# A minibinder for a Pseudomonas OmpR/PhoB-type domain

The target was an OmpR/PhoB-type domain-containing protein from Pseudomonas.

Target sequence: MNSAIDHSPSESFMFDRWRLQSDGTLMHAGRVVHVPPKELCVLRLLLGSAGLVVSKDQLLGAVWPGTDAAEESLTRCIYVLRKLLKEDRDFITTVYGQGYRFDCAVVGPAVRTELSNSI

Starting binder: QYPFEGFEDYLKEILDSAKSLEGLEKLFKSMISFIVEEFKEDKKKYGSKTEEDYKILKKSFKKVRKSIKDKERKKLFDKYFKKLFKALKSQ

Co-folded model of the target and the binder:
């Protein structure tokens, strides 16, 4: 009940040959790829805003609320995500001084800030 | 797969995050512990690293080093690159 709570809606995303299921399972070519909890939270935020820069502050505030020591943790999460998503292309772009952007077409419920908030 | 994927960006992000020389040194110490552990896990899965893997690591450090303007930050970078390289080679 009180395990790591994802504050984002649990939605599925598809990008390239990857699928992130609503339960947090990451799939590639029919195989499950384990994503640790903090990395999963970061990935969901990036996928939900694919094509847009998500600021470091947005990611830190959402994934590590109330801590100033989290920039190293975010940097490590991005490093781990890049290794987990190992294809011959980079999905995650660092926009230095600003944040990170997911650079791939993503099929999912809300790719950016939602216009309808009845859900 | 290549065990140092994304390492150049990781180094740049460490340098961008640090506010002081003391903070930078703490981040580099933490980096070594983290990367050595990742390297051990990759070795178990994919076998021993080749000379080409280490060549790519050195290339990444040299490229990032060129972007460092502050002399004291560059000295710390060089110090911890040597420590990291030695730690990885001893694995």
């Amino acid at each position: 009940m009180n395990s790591a709570i994802d504050h984002s809606p649990s939605e599925s995303f598809m990008f390239d040959r990857w699928r992130l299921q609503s339960d947090g399972t990451l799939m590639h070519a029919g195989r499950v790829v384990h994503v640790p909890p903090k990395e999963l939270c970061v990935l969901r935020l990036l996928l939900g805003s694919a094509g847009l820069v998500v600021s470091k502050d947005q990611l830190l505030g959402a994934v590590w609320p109330g801590t100033d020591a989290a920039e190293e943790s975010l940097t490590r999460c991005i490093y781990v995500l890049r290794k987990l998503l190992k294809e011959d292309r980079d999905f995650i772009t660092t926009v230095y001084g600003q944040g990170y952007r997911f650079d791939c077409a993503v099929v999912g419920p809300a790719v950016r800030t939602e216009l309808s908030n009845s859900i | 797969q290549y065990p140092f994927e994304g390492f150049e960006d990781y180094l740049k992000e460490i340098l961008d995050s640090a506010k002081s020389l003391e903070g930078l040194e703490k981040l580099f110490k933490s980096m070594i512990s983290f990367i050595v552990e990742e390297f051990k896990e990759d070795k178990k899965k994919y076998g021993s690293k080749t000379e080409e893997d280490y060549k790519i690591l050195k290339k990444s450090f040299k490229k990032v080093r060129k972007s460092i303007k502050d002399k004291e930050r560059k000295k710390l970078f060089d110090k911890y690159f040597k420590k990291l390289f030695k730690a990885l080679k001893s694995q």

All structures and effects on binding described here were computed, not measured, and are at best reasonable estimates.

## The surface around target Y79

The first variant carried the binder mutations F7Y/F34Y/E38G. F7 had grazed target Y79, while in helix 2, F34 lay against target R76 and Y79 and E38 formed a salt bridge with target K83. The variant was inferior to the starting design by the score. It could not be placed reliably on the target. Glycine removes the charge pair and tends to loosen a helix, but either new tyrosine could also have contributed.

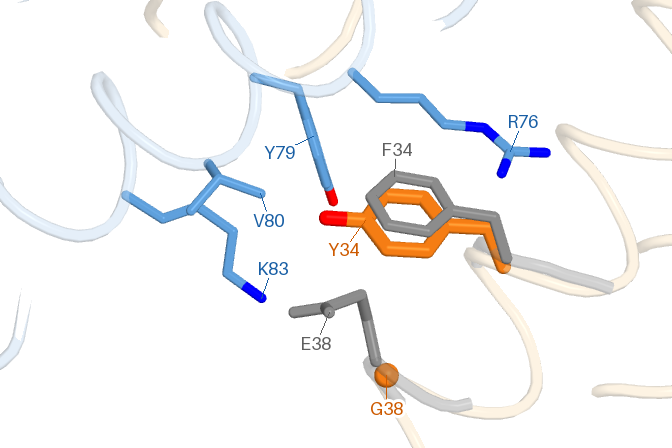
F34Y and E38G overlaid on the earlier pose near target R76, Y79 and K83, with old side chains gray, new ones orange and target residues blue. Dashes in these pictures mark polar contacts in a single prediction; a bond that most other predictions lack is treated as absent in the text.

F34W alone enlarged the ring resting on target R76 and Y79. The modelled interaction got weaker, and the binder's position was uncertain. The larger indole may have fitted poorly between these side chains.

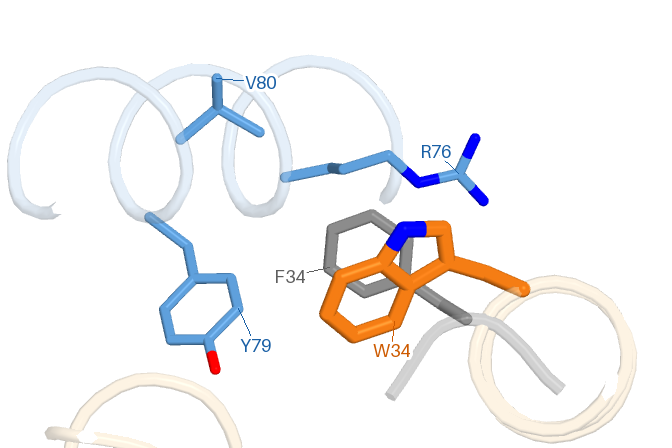
F34W beside target R76, Y79 and V80.

P3Y/E13S/F34D altered the same phenylalanine, along with P3, whose backbone hydrogen-bonded to target Y79, and E13. That helix 1 glutamate paired with target R82, hydrogen-bonded to target T94 and Y100, and touched target T75. The combination was predicted to be harmful. No dependable complex emerged, plausibly because a polar network and an aromatic contact were removed together.

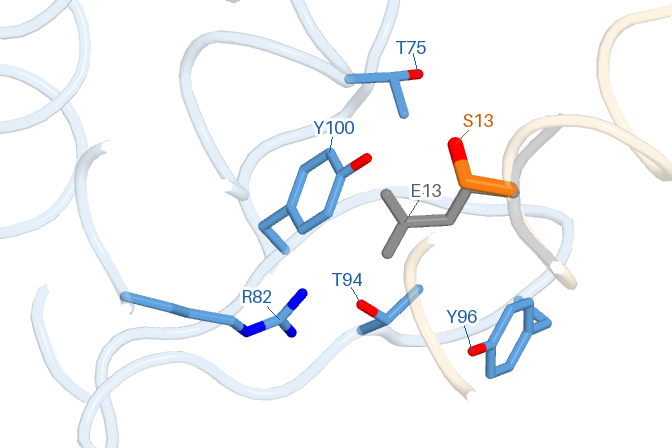
E13S overlaid on the earlier pose near target R82, T94 and Y100.

Y46R replaced a helix 2 tyrosine that hydrogen-bonded to target K86. The score stayed about level, so the starting design remained the current lead. The variant's placement was uncertain, leaving the arginine's role unclear.

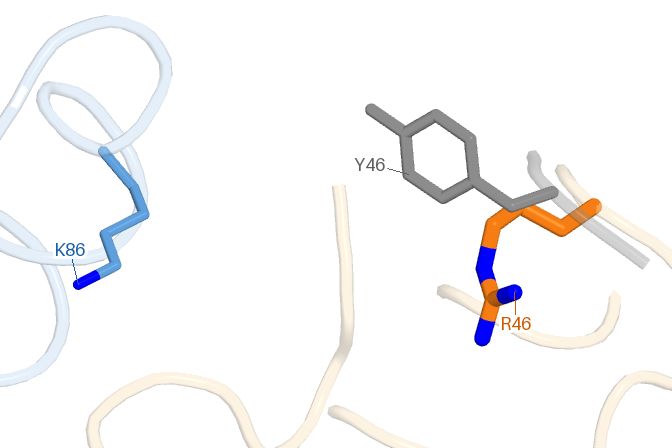
Y46R near target K86.

## The patch around target E71 and E72

L27H changed a helix 2 leucine that rested on target E72. The modelled interaction became much stronger, and this variant became the current lead. H27 touched both E71 and E72 of the target. Elsewhere, binder S17 gained a hydrogen bond to target K56, and binder E5 no longer sat near the like charge of target D90. Reaching across both glutamates may have helped seat the binder.

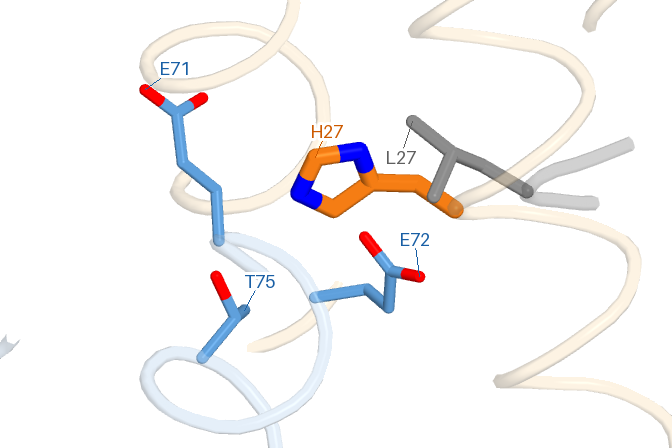
L27H beside target E71, E72 and T75.

Y10L/E13D/S17M changed the contact face of helix 1. Y10 had covered target T75, R76 and Y79, E13 was anchored to target R82 and T94, and S17 hydrogen-bonded to target K56. The variant was far superior by the score, and all three mutations joined L27H in the current lead. L10 kept contact with target T75 and Y79, while the shorter D13 retained the anchor and added a hydrogen bond to target Y100. M17 spread over target K56, E71, L74 and T75. Burying this leucine and the carbon-rich parts of its neighbours is an attractive explanation, although the methionine was not tested alone.

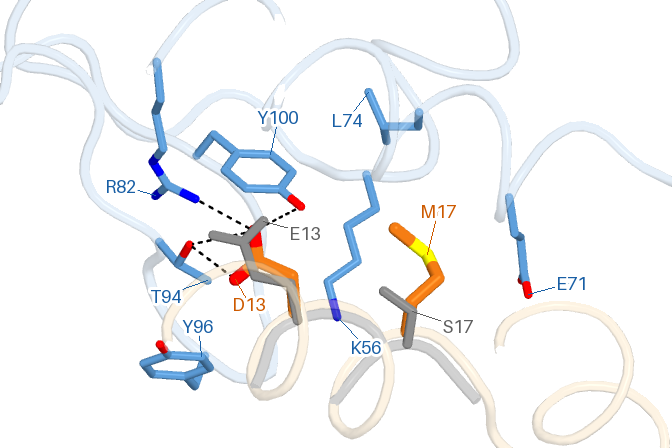
E13D and S17M among target K56, E71, L74, R82, T94 and Y100.

## The surfaces at target L74, Y96 and K83

K12H/M17W/F34W put new rings where K12 leaned on target Y96, M17 covered the target L74 patch, and F34 met target R76 and Y79. These mutations were together predicted to be harmful. H12 only brushed Y96, whereas W34 kept the phenylalanine's partners. W17 hydrogen-bonded to target Y100 but lost target T75, as did binder H27. A rigid indole may follow this surface less closely than methionine, though F34W had already scored worse on its own.

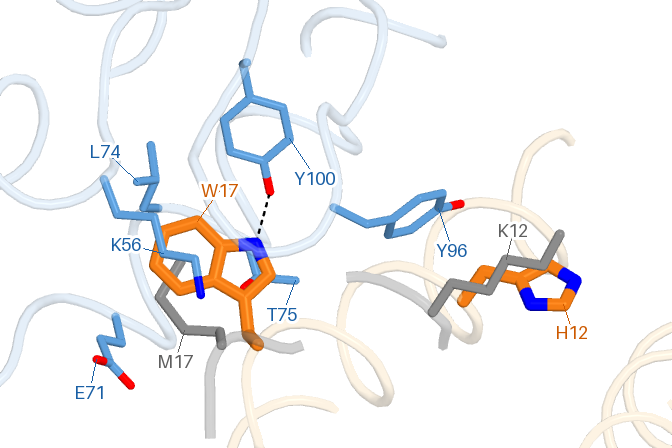
M17W and K12H near target K56, L74, T75, Y96 and Y100.

Q1D/K12F/E38Y changed Q1, which now had no stable target contact, K12 on target Y96, and E38, which hydrogen-bonded to target Y79 and paired with target K83. The set was predicted to be harmless but offered no gain, and was not kept. D1 stayed free, F12 rested on Y96, and Y38 lay against Y79 and K83. Aromatic packing may have compensated for the lost polar bonds.

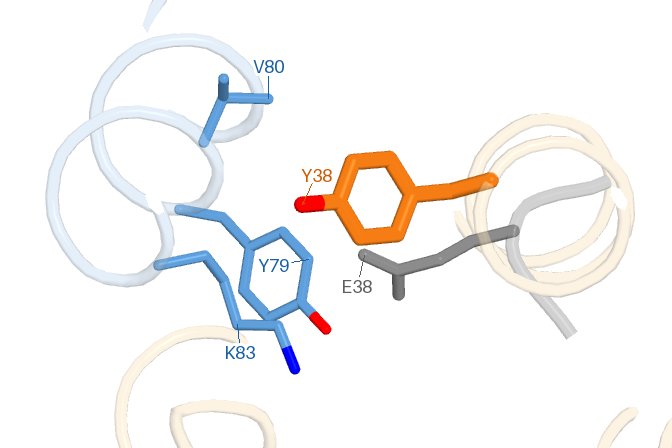
E38Y beside target Y79, V80 and K83.

In G6P/M17N/H27M, the outgoing G6 had scarcely reached target Y79, M17 covered the target L74 patch, and H27 by now hydrogen-bonded to the backbone of target E71 and E72. The modelled interaction weakened sharply. P6 touched target Y79, R82 and K83, and M27 touched target E72 and T75 without the histidine's bonds. N17 hydrogen-bonded to target K56 and T75 but left L74 uncovered. That lost nonpolar contact was a plausible cause, though the mutations were not separated.

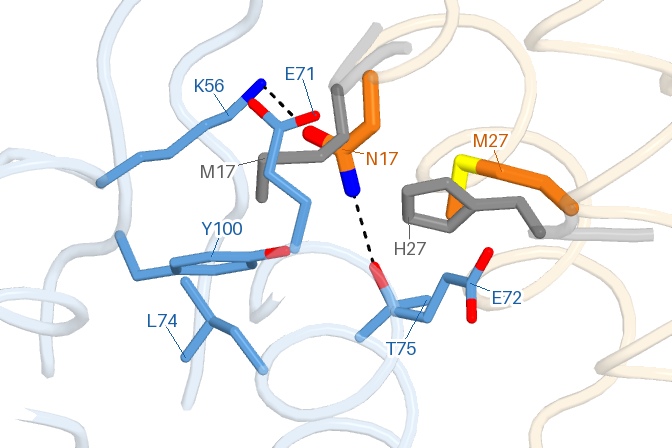
M17N and H27M near target K56, E71, E72, L74 and T75.

## Target R82 and its neighbours

P3D/D13F/S30P replaced P3, by then without a lasting target contact, D13 in its network with target R82, T94 and Y100, and S30 against target E72. The variant was far inferior by the score and had no trustworthy placement. Phenylalanine cannot supply the aspartate's charge or hydrogen bonds, and proline could have distorted helix 2.

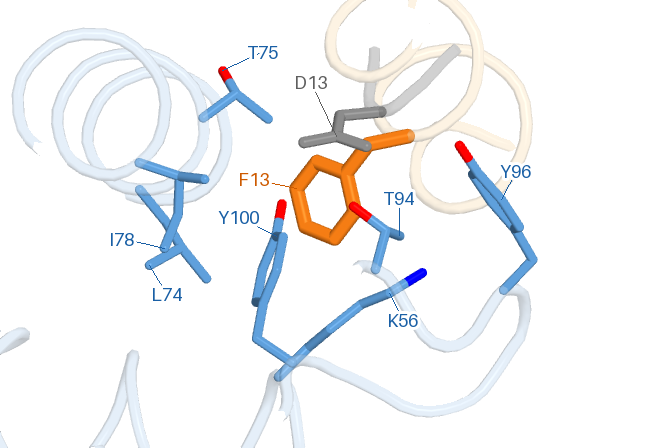
D13F overlaid on the earlier pose near target I78, T94 and Y100.

Q1N/F34M/E38W changed the free Q1, F34 on target R76 and Y79, and E38 between target Y79 and K83. The result was predicted to be very harmful. N1 remained free and M34 kept the phenylalanine's partners, but W38 touched only K83, and binder K26 lost its salt bridge to target E72. Since tyrosine at 38 had been tolerated, losing the K83 charge pair seemed an insufficient explanation. Poorer coverage of Y79 may have mattered more.

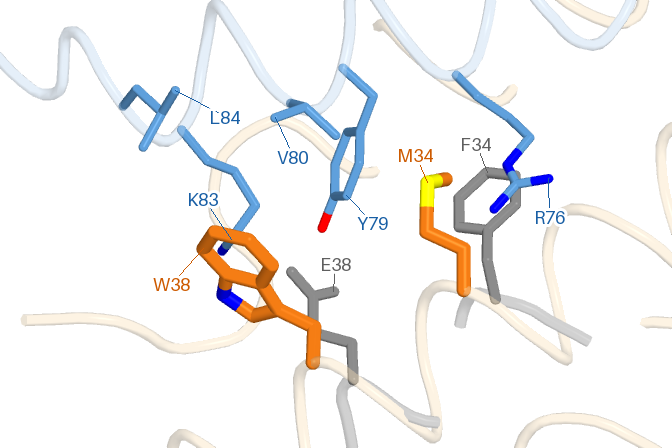
E38W and F34M near target R76, Y79 and K83.

G6Y/D13L/D16Q altered G6 at the edge of target Y79 and two helix 1 aspartates. D13 paired with target R82, while D16 paired with target K56, touched target Y96 and hydrogen-bonded to the backbone of target G97. The modelled interaction got much weaker, and the binding arrangement was unresolved. Neutralizing both aspartates probably left the target's positive charges without partners, although the bulk of Y6 could have contributed.

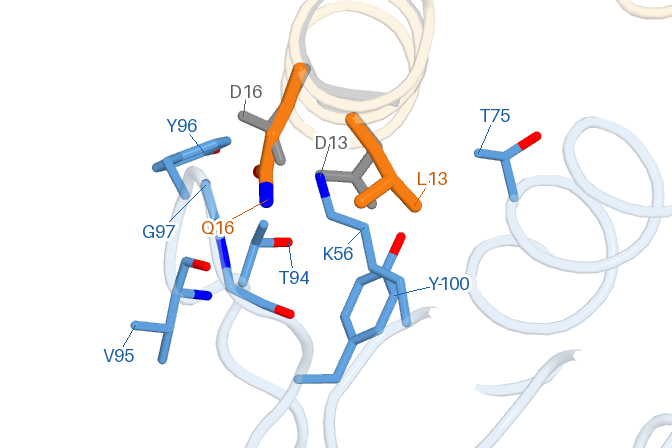
D13L and D16Q overlaid on the earlier pose near target K56, T94, G97 and Y100.

## The target's A69–T75 stretch and K56

K26R/H27M/S30A changed three helix 2 residues touching target E72: K26 through a salt bridge, H27 through packing and a backbone hydrogen bond, and S30 through packing alone. The set was predicted to be helpful and was carried into the current lead. R26 paired with both E71 and E72 of the target and rested on target A69. M27 covered target E71, E72 and T75, A30 stayed against E72, and binder I14 gained contact with T75. Arginine's broad charged group and alanine's helix preference may both have contributed. The histidine's hydrogen bonds were dispensable in this setting, which cast more suspicion on M17N in the earlier variant containing H27M.

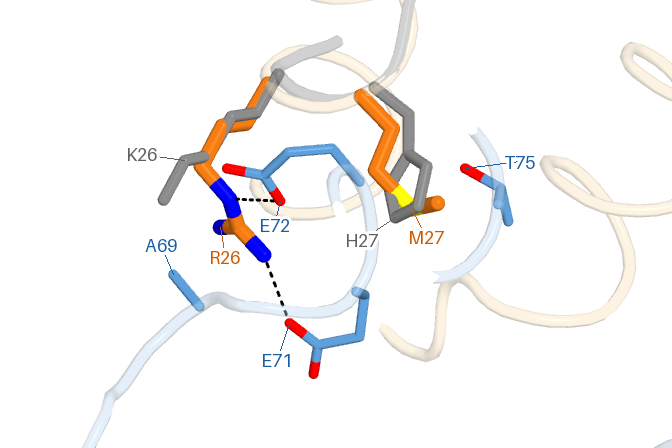
H27M and K26R beside target A69, E71, E72 and T75.

L10A/D16K/R26N replaced L10 on target T75 and Y79, D16 paired with target K56, and R26 paired with the two target glutamates. By the score, this variant was greatly inferior, and its position on the target was unreliable. It shrank a nonpolar contact, brought a positive charge toward K56 and removed another from the acidic patch. Any of these could have been costly.

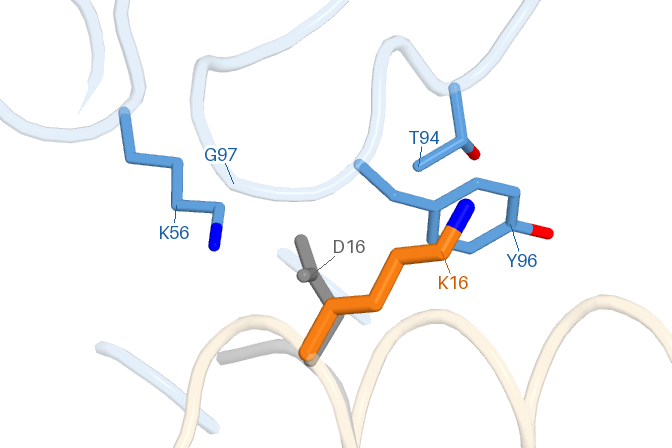
D16K overlaid on the earlier pose near target K56, Y96 and G97.

## Target T75, R76 and Y79

G6P/L10Y/I56V changed G6 at the margin of target Y79, L10 on target T75 and Y79, and the binder's I56, a helix 3 residue with no consistent target contact. The modelled interaction was essentially unchanged, and the current lead stood. P6 reached target Y79, R82 and K83, Y10 added target R76, and V56 stayed out of contact. Binder R26 lost its salt bridges, perhaps cancelling the extra packing.

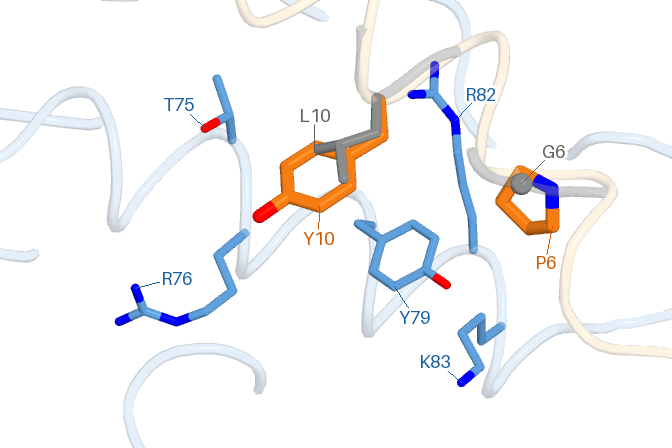
L10Y and G6P near target T75, R76, Y79, R82 and K83.

L10Y alone restored the original tyrosine in place of the leucine on target T75 and Y79. It was predicted to be harmless, with no advantage, and was not adopted. Y10 again reached target R76, and binder R26 again lost its salt bridges. The position appeared to accept either large side chain, suggesting that the earlier gain from Y10L/E13D/S17M came mainly from positions 13 and 17.

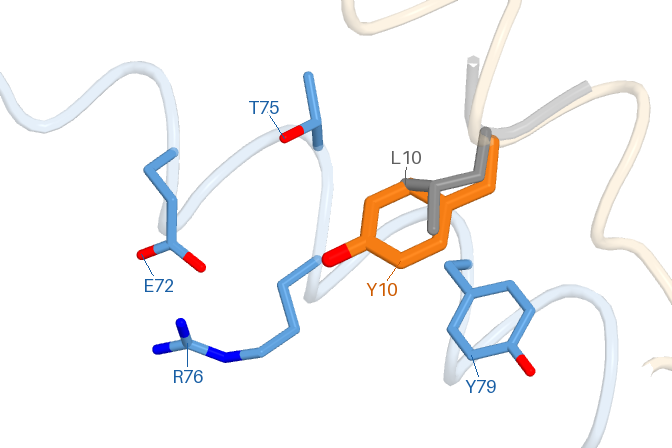
L10Y beside target E72, T75, R76 and Y79.

## The whole interface

The best design carried Y10L/E13D/S17M/K26R/L27M/S30A. It was far superior to the start by the score, and its interface was predicted with confidence.

Final binder: QYPFEGFEDLLKDILDMAKSLEGLERMFKAMISFIVEEFKEDKKKYGSKTEEDYKILKKSFKKVRKSIKDKERKKLFDKYFKKLFKALKSQ

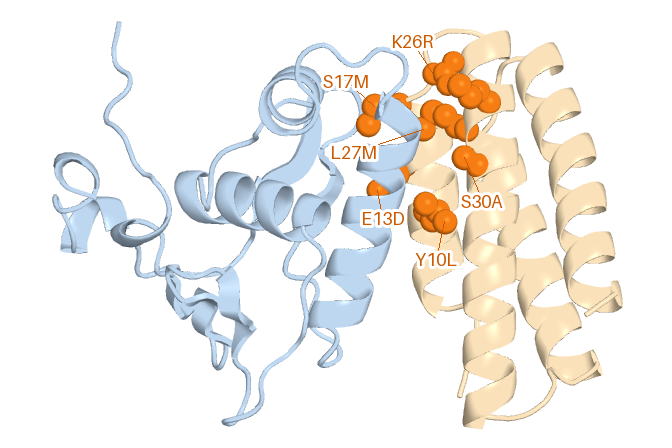
The final complex, with the target pale blue, the binder pale orange and side chains that differ from the start as orange spheres.

On binder helix 1, the predictions favored two acidic anchors flanked by nonpolar packing. D13 engaged target R82, T94 and Y100, and D16 engaged target K56 and G97. Flexible M17 covered the target L74 patch, while leucine or tyrosine at 10 covered target T75 and Y79.

On helix 2, they favored a positive residue at 26 facing target E71 and E72, histidine or methionine at 27 reaching across that patch, and a small residue at 30. F34 suited target R76 and Y79, and glutamate or tyrosine at 38 spanned target Y79 and K83.

The predictions argued against tryptophan at 34. They also disfavored removing the acid at 13 or 16, asparagine or tryptophan at 17, proline at 30, and glycine or tryptophan at 38, although those warnings rest on variants with several mutations at once.